User: How does this starting minibinder sit on its target, the Activator of Hsp90 ATPase homolog 1-like protein from Bacteroidota?

Target: MTKKNLSLSISVNASANEAIKKISQVSKWWAKKVKGKSVKLNDKFTVVFGETFVDFQITEFVPNKKVVWLVTDCNLHWINNKKEWNNTEVVFEISSVKGKTKIDFTHIGLTPAAECYEDCKIGWTEHITDSLVKFIEKGKGKPQ

Starting design: NEENRPATPEQRQRVYELYQQLREKGVTFSDEVRRFFHHMMFFGGPPNSAEIKELIALLEALLAAAQ

Backbone model:
């Protein structure tokens, strides 16, 4: 058995179209400081948290169903393995369940073996299950 | 001299344990607590021993209030 990628699932009262559009507005729910574009296939963007940065490219986009962010570089300032997110992928998958929109989040390559795992699990859990949900449903997230 | 020493593995583990217990009880962080937690874990770099001790105390108080 192999170690499992971090995954989270949320259900929101919004259309799939609205959900995927809100995910792309990264500065509204995840990082206040975002550089570049995060909307469509091949867009490149950087999130910044103090001295930590993560560079992304959107490598897969299926309207109303899926978006994939490839980590192309990073500096995870607080850990020894500062490039640990390099070549990992953040995946959002959108589906309809019981009249609501389900968002399945997976960070492919972020497993319990990672140095940052517990820290990153906490950060993703807070941002996906609270901040993003509030942004989608109420228009106001809690970006850091 | 805690301000000059990094947080210990035991202190980090205590934070993770407290966080998990708070999640199990359904506790949602206030904006103030969220900002403090995120500063310690993501913005400020690795916390020193005094900083993580303060966070542990905060999380312990939240857990006690939830019981």
């Amino acid at each position: 058995m192999t170690k499992k990628n971090l995954s989270l699932s949320i259900s929101v009262n919004a259309s799939a179209n609205e959900a995927i559009k809100k995910i792309s507005q990264v500065s509204k729910w995840w990082a206040k400081k975002v550089k570049g574009k995060s909307v469509k296939l091949n867009d490149k963007f950087t999130v910044v948290f103090g001295e930590t940065f993560v560079d992304f490219q959107i490598t897969e986009f299926v309207p109303n169903k899926k978006v994939v962010w490839l980590v192309t570089d990073c500096n995870l300032h607080w850990i020894n393995n500062k490039k640990e997110w390099n070549n990992t992928e953040v995946v959002f998958e959108i589906s309809s369940v019981k009249g609501k929109t389900k968002i399945d989040f997976t960070h492919i390559g972020l497993t319990p073996a990672a140095e940052c795992y517990e820290d990153c699990k906490i950060g993703w859990t807070e941002h996906i299950t609270d901040s993003l949900v509030k942004f989608i449903e109420k228009g106001k997230g809690k970006p850091q | 001299n805690e301000e000059n020493r990094p947080a210990t593995p035991e202190q980090r583990q205590r934070v993770y344990e407290l966080y998990q217990q708070l999640r199990e009880k359904g506790v949602t962080f206030s904006d103030e607590v969220r900002r403090f937690f995120h500063h310690m874990m993501f913005f400020g770099g690795p916390p020193n021993s005094a900083e993580i001790k303060e966070l542990i105390a905060l999380l312990e108080a939240l857990l006690a209030a939830a019981q």

Advisor: The predictions do not settle on a placement for it. Every structure here, and every rise or fall in binding, is a computational estimate rather than a measurement.

User: Would the binder mutations Y16D and F43Y be expected to raise or lower binding?

Advisor: Lower it, most likely. Position 16 in helix 1 trades a ring for a short acid, and loop position 43 gains a hydroxyl. Neither design is reliably placed, so contacts cannot explain the drop. The start remains the running best.

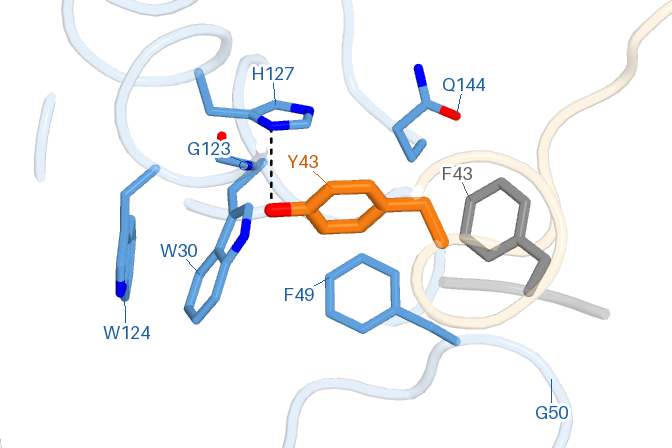
F43Y near target Trp30, Phe49 and Trp124, with the old side chain gray, the new one orange and target residues blue. Dashes in these pictures mark polar contacts in a single prediction; the text follows the consensus of the predictions, so the two can differ.

User: Up, down or flat: how does F42P affect predicted binding?

Advisor: Up, by a lot. The binder now takes a defined position, with its loop residue Pro42 against target Gly123. Proline restricts the backbone and may steady the loop, while its compact ring can approach the target helix where glycine leaves room. F42P is carried forward.

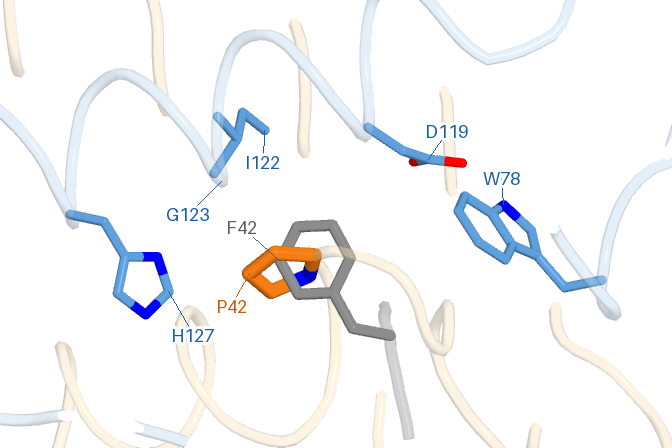
F42P beside target Ile122, Gly123 and His127.

User: Does D31Y impair binding?

Advisor: Yes, severely, according to the prediction. Asp31 in binder helix 2 forms a salt bridge with target Lys142. Tyrosine is bulky and neutral, and the variant has no dependable placement, suggesting that this charge pair helps locate the helix.

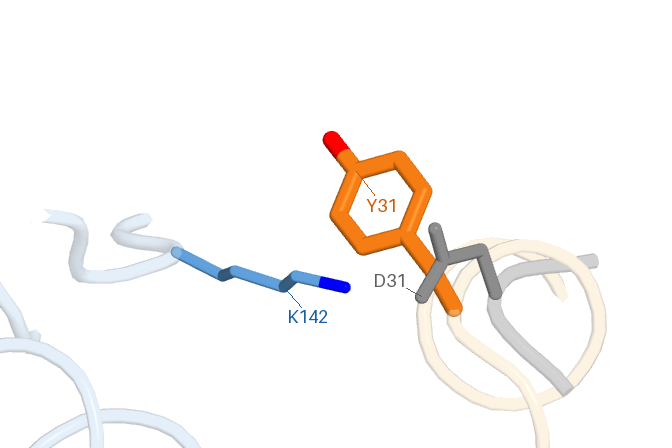
D31Y beside target Lys142, with the variant laid onto the earlier design's pose.

User: Relative to the running best, should Y16F, R23H and H39K together raise or lower binding?

Advisor: A steep fall is expected. Binder Phe16 still rests on target Glu118, Asp119 and Ile122, but lacks tyrosine's hydrogen bond to that aspartate. Also in helix 1, His23 gives up arginine's salt bridge to target Glu126. Binder position 39 makes no lasting contact either way, and binder Phe43 leaves target Cys120. The lost polar links are plausible causes, though neither is isolated here.

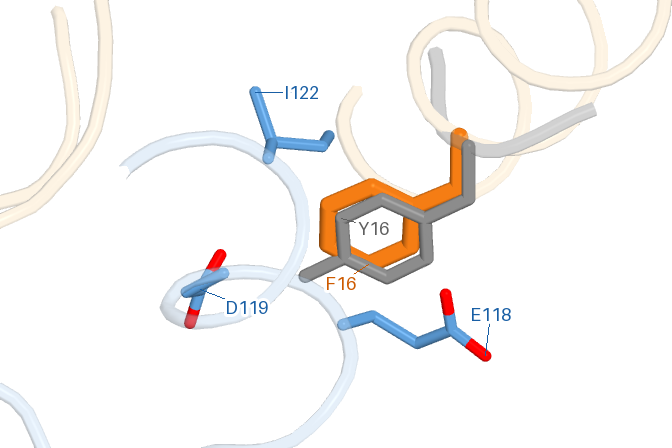
Y16F against target Glu118, Asp119 and Ile122.

User: Up, down or flat for Y16H with P42K?

Advisor: Predicted binding goes far down. Binder His16 keeps the hydrogen bond to target Asp119, but its smaller ring packs only against target Glu118. Binder Lys42 still meets target Gly123, without proline's rigidity. Next door, binder Phe43 loses its contact with target Trp30 and its backbone hydrogen bond to target Thr52. Thinner packing and a looser loop could both contribute.

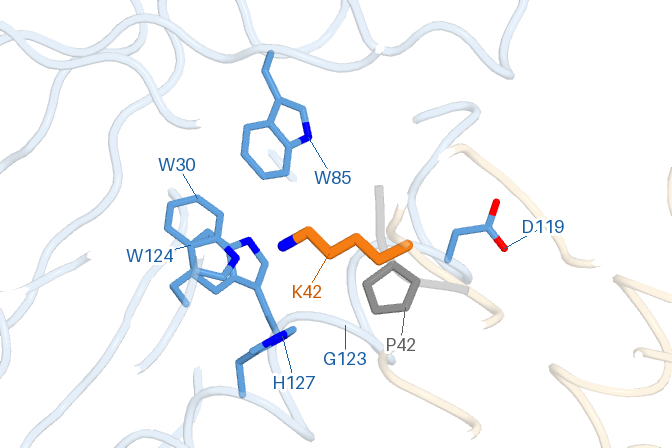
P42K near target Asp119, Gly123 and Trp124.

User: Do V15A and Y19K impair binding?

Advisor: Yes, the computed loss is large, and the binder's position becomes uncertain. In helix 1, Val15 has no persistent target contact, whereas Tyr19 lies across target Ile122, Thr125 and Glu126 and hydrogen-bonds to that glutamate. Losing this ring is the likelier cause, although alanine might also disturb the binder's own packing.

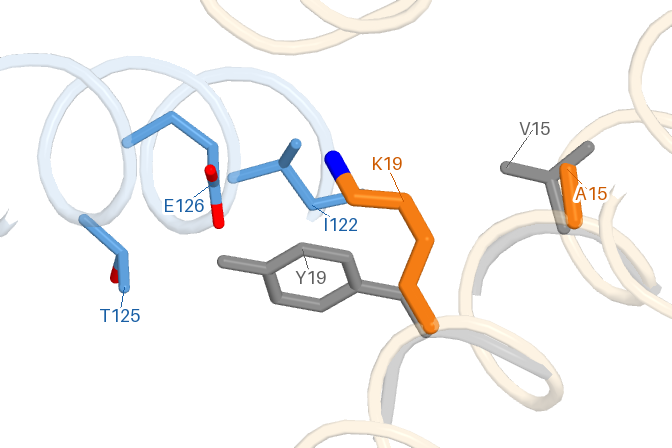
Y19K and V15A laid onto the earlier design's pose, with target Ile122, Thr125 and Glu126.

User: Would Y16F with F43L be expected to raise or lower binding?

Advisor: Lower it, most likely. Binder Phe16 touches target Glu118, Lys121 and Ile122, again without the bond to target Asp119. Binder Leu43 retains target Trp30, Phe49 and the backbone bond to Thr52, but exchanges target Trp85, Cys120 and Trp124 for Ala31 and Val47. New contacts from binder His38 and Met40 do not compensate. Either mutation could be responsible.

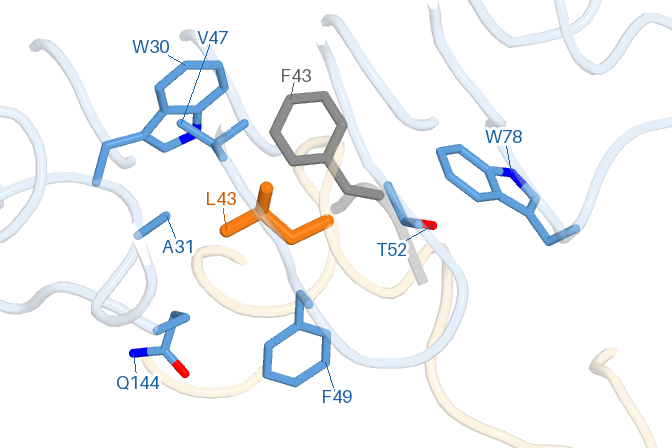
F43L among target Trp30, Ala31, Val47 and Phe49.

User: Up, down or flat: what does R23I do?

Advisor: Down, in the prediction. Binder Arg23 reaches target Glu126 to form a salt bridge, while the shorter, uncharged isoleucine finds no stable partner. A long, positive side chain appears to suit this acidic spot.

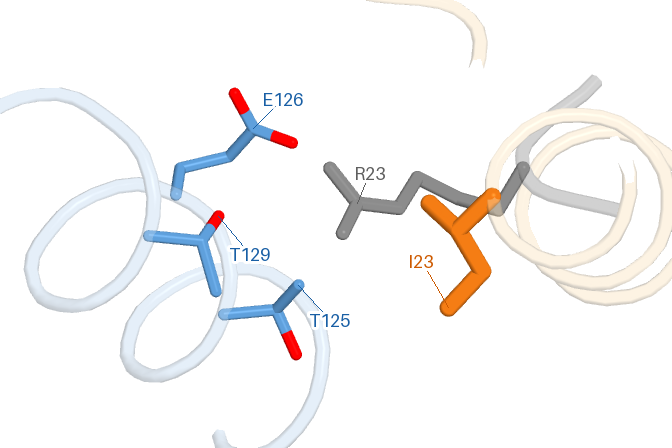
R23I near target Thr125, Glu126 and Thr129.

User: Does combining Y19R, P42A and F43D impair binding?

Advisor: Yes, predicted binding drops sharply, and no clear placement survives. The binder loses the Tyr19 ring from the target helix and Pro42 from beside target Gly123. It also puts an acid where its Phe43 meets target Trp30, Phe49, Trp85, Cys120 and Trp124. Burying a charge among those nonpolar groups is probably costly, but the three effects cannot be separated.

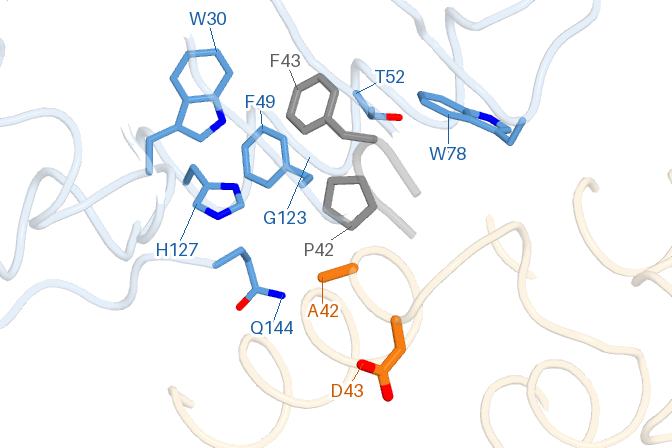
F43D and P42A laid onto the earlier design's pose, near target Trp30, Phe49 and Gly123.

User: Would H38Y with F43L be expected to raise or lower binding?

Advisor: Raise it, most likely. In binder helix 2, His38 rests on target His127, with backbone-mediated hydrogen bonds to target Lys142 and Gln144. The larger Tyr38 packs against all three plus target Glu126, and hydrogen-bonds to target Asp130. Binder Leu43 keeps only target Phe49, but binder Met41 takes over target Trp30, Trp85 and Cys120. Binder Arg12 loses its salt bridge to target Asp119. Broader packing at position 38 may explain the gain, though neither mutation is seen alone. Both join F42P in the running best.

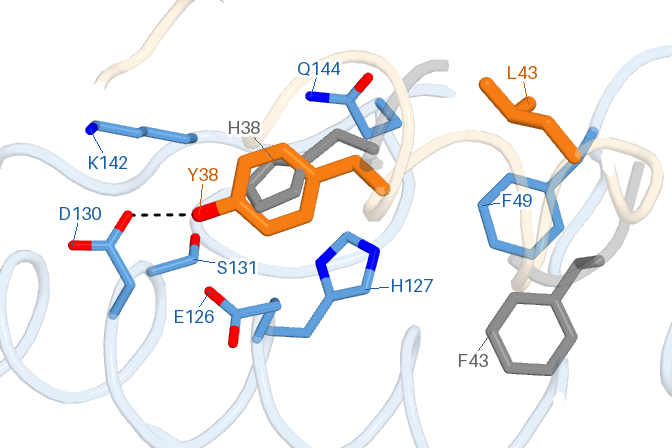
F43L and H38Y with target Phe49, Glu126, His127 and Asp130.

User: Up, down or flat for F29Y with M41W?

Advisor: Down, as modelled. Binder loop residue Phe29 leans on target Glu126, which Tyr29 only grazes. Binder Trp41 packs against and hydrogen-bonds to target Asp119, abandoning methionine's contacts with target Trp30, Trp85, Cys120 and Gly123. Binder Pro42 also moves off target Phe49. The rigid indole may not fit where flexible methionine does.

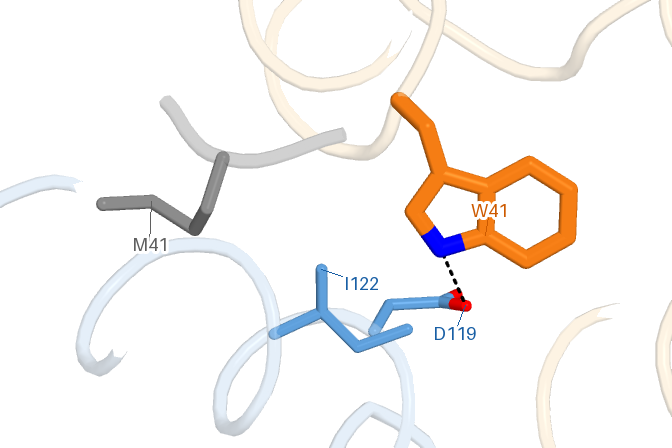
M41W near target Asp119 and Ile122, with the old binder laid onto the new pose.

User: Does F37S impair binding?

Advisor: Yes, a large loss is predicted. Phe37 in binder helix 2 covers target Ile122 and Glu126. Small, polar serine cannot supply that nonpolar surface, and the variant has no settled pose, so the ring looks like an anchor.

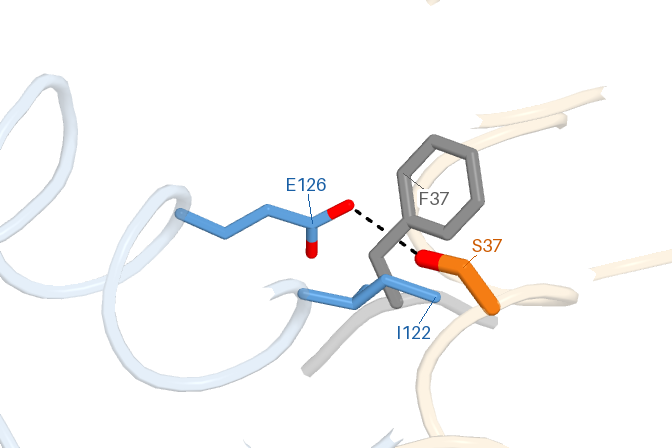
F37S beside target Ile122 and Glu126.

User: Should R34F with M41R raise or lower binding?

Advisor: Lower it greatly, by the prediction, leaving the placement unresolved. Phenylalanine cannot replace the salt bridges from binder Arg34 to target Glu126 and Asp130, even if it relieves a close approach to the positive target Lys134. Binder Arg41 brings charge to methionine's nonpolar site. Either mismatch might be enough.

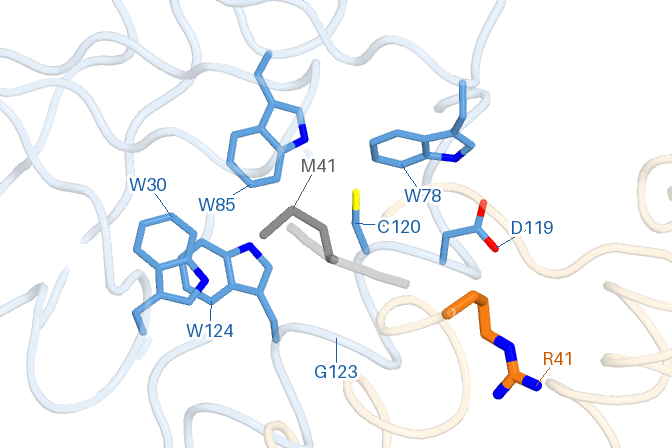
M41R laid onto the earlier design's pose, near target Trp30, Trp85 and Cys120.

User: Up, down or flat for R23Q with R34N?

Advisor: Computed binding goes down. Binder Gln23 only brushes target Thr125, and binder Asn34 makes a hydrogen bond to target Asp130. The arginines' salt bridges to target Glu126 and Asp130 are gone, and binder Met41 slips off target Trp30. Neutral amides seem to be incomplete substitutes for positive charge at this acidic patch.

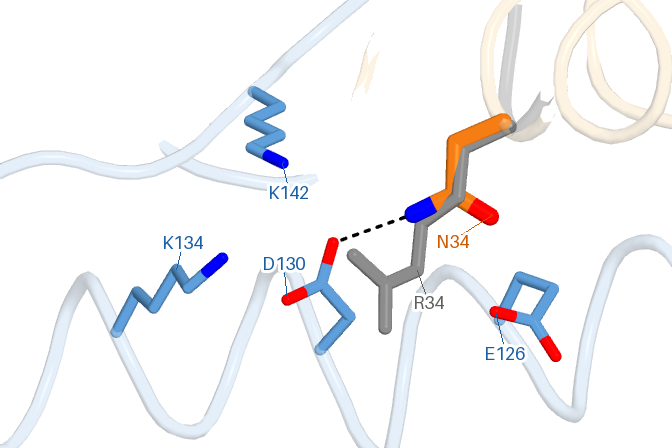
R34N with target Glu126, Asp130 and Lys134.

User: Do Q20E, Y38F and P42N impair binding?

Advisor: No, they are predicted to improve it, and the pose shifts. In binder helix 1, Glu20 turns a hydrogen bond with target Lys121 into a salt bridge. Binder Phe38 gives up target Asp130 and Lys142 but adds target Ile122 and Gly123, a surface suited to a nonpolar ring. Binder position 42 moves from target Phe49 to Trp78.

Binder Arg12 regains target Asp119, and binder Arg34 gains hydrogen bonds to target His127 and the Glu126 backbone, although binder Tyr19, Arg34 and Phe37 each lose some packing. The credit cannot be divided from this variant, and all three mutations are carried forward.

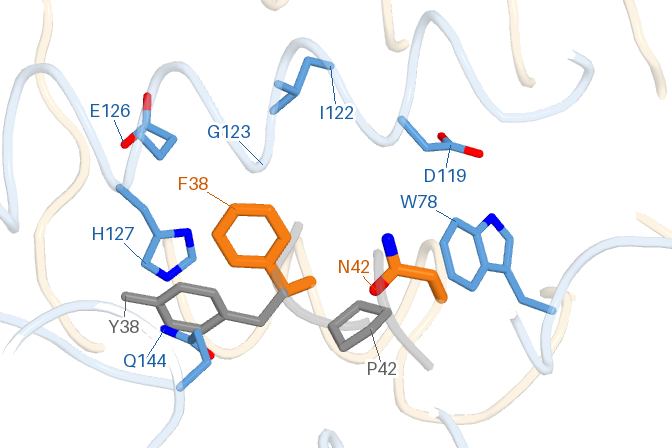
Y38F and P42N near target Trp78, Ile122, Gly123 and His127, with the old binder laid onto the new pose.

User: Would Y16Q be expected to raise or lower binding?

Advisor: Lower it, most likely, and by a wide margin. Binder Tyr16 lies against target Glu118, Asp119 and Ile122 while hydrogen-bonding to the aspartate. With glutamine, the binder cannot be placed reliably. An amide can form hydrogen bonds too, so the ring's shape and surface probably matter.

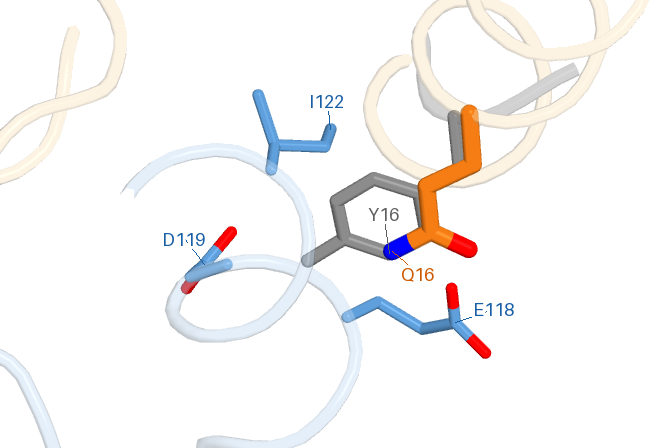
Y16Q beside target Glu118, Asp119 and Ile122.

User: Up, down or flat for M40Y with N42P?

Advisor: Down is the prediction. Binder Met40 has no regular target partner, and Tyr40 merely skims target Trp78. Binder Pro42 keeps that tryptophan and adds target Phe49 and Thr52, with a backbone hydrogen bond to the latter. However, binder Arg34 loses its bond to the target Glu126 backbone, and binder Phe38 leaves target Ile122. Extra loop contacts may come at the expense of helix 2's fit.

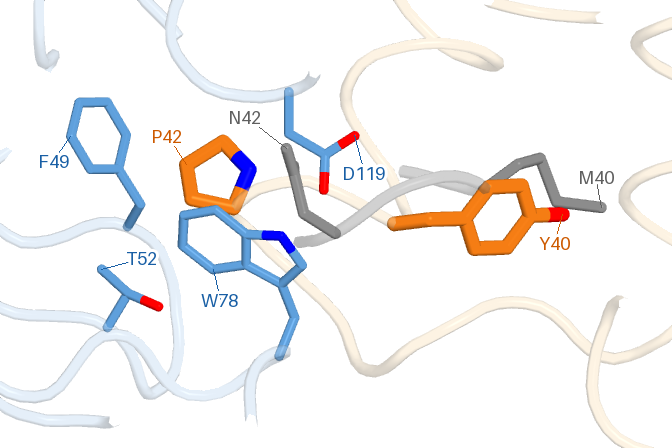
N42P and M40Y with target Phe49, Thr52 and Trp78.

User: Do E20Q, M40Y and N42P together impair binding?

Advisor: Yes, the predicted loss is large. Binder Gln20 hardly reaches target Lys121, Tyr40 has no consistent contact, and Pro42 moves to target Asp119. Binder Arg34 and Phe38 suffer the same losses as before. Only E20Q separates this variant from the previous one, so the deeper fall suggests that the Glu20 salt bridge matters.

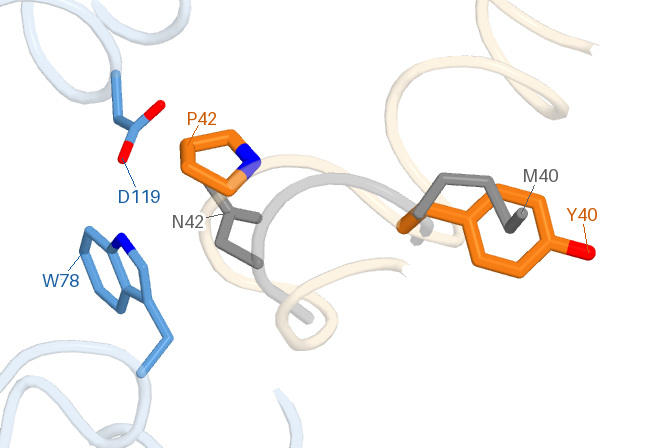
N42P and M40Y with target Trp78 and Asp119.

User: Which design ranks best overall?

Advisor: The one carrying Q20E, H38F, F42N and F43L relative to the start. It is predicted to bind far better, with a confidently modelled interface.

Its sequence: NEENRPATPEQRQRVYELYEQLREKGVTFSDEVRRFFFHMMNLGGPPNSAEIKELIALLEALLAAAQ

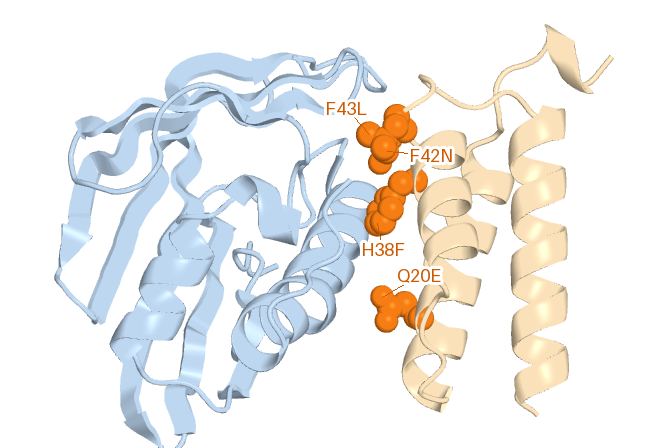
The whole final complex, with the target pale blue, the binder pale orange and side chains that differ from the start as orange spheres.

User: What does this target want from a binder?

Advisor: The predictions favor aromatic rings along the target helix from Glu118 to His127. On the binder, that means tyrosines at 16 and 19, which also hydrogen-bond to target Asp119 and Glu126, and phenylalanines at 37 and 38 over target Ile122. Complementary charges surround them: binder Arg12, Glu20, Asp31 and Arg34 pair with target Asp119, Lys121, Lys142 and Glu126, respectively. Binder Arg23 is favored in an earlier pose, though it has no steady contact in the final one.

In the binder loop, Leu43 meets target Phe49, while Asn42 and Pro46 meet target Trp78. Position 42 seems to depend on context: proline far outranks the starting phenylalanine, yet the best design has asparagine.

The predictions disfavor removing the rings at binder positions 16 and 37 or neutralizing the paired charges. Variants with charged residues at 19 or 41 through 43, or bulkier ones at 40 or 41, also rank lower, though those mutations always come with others.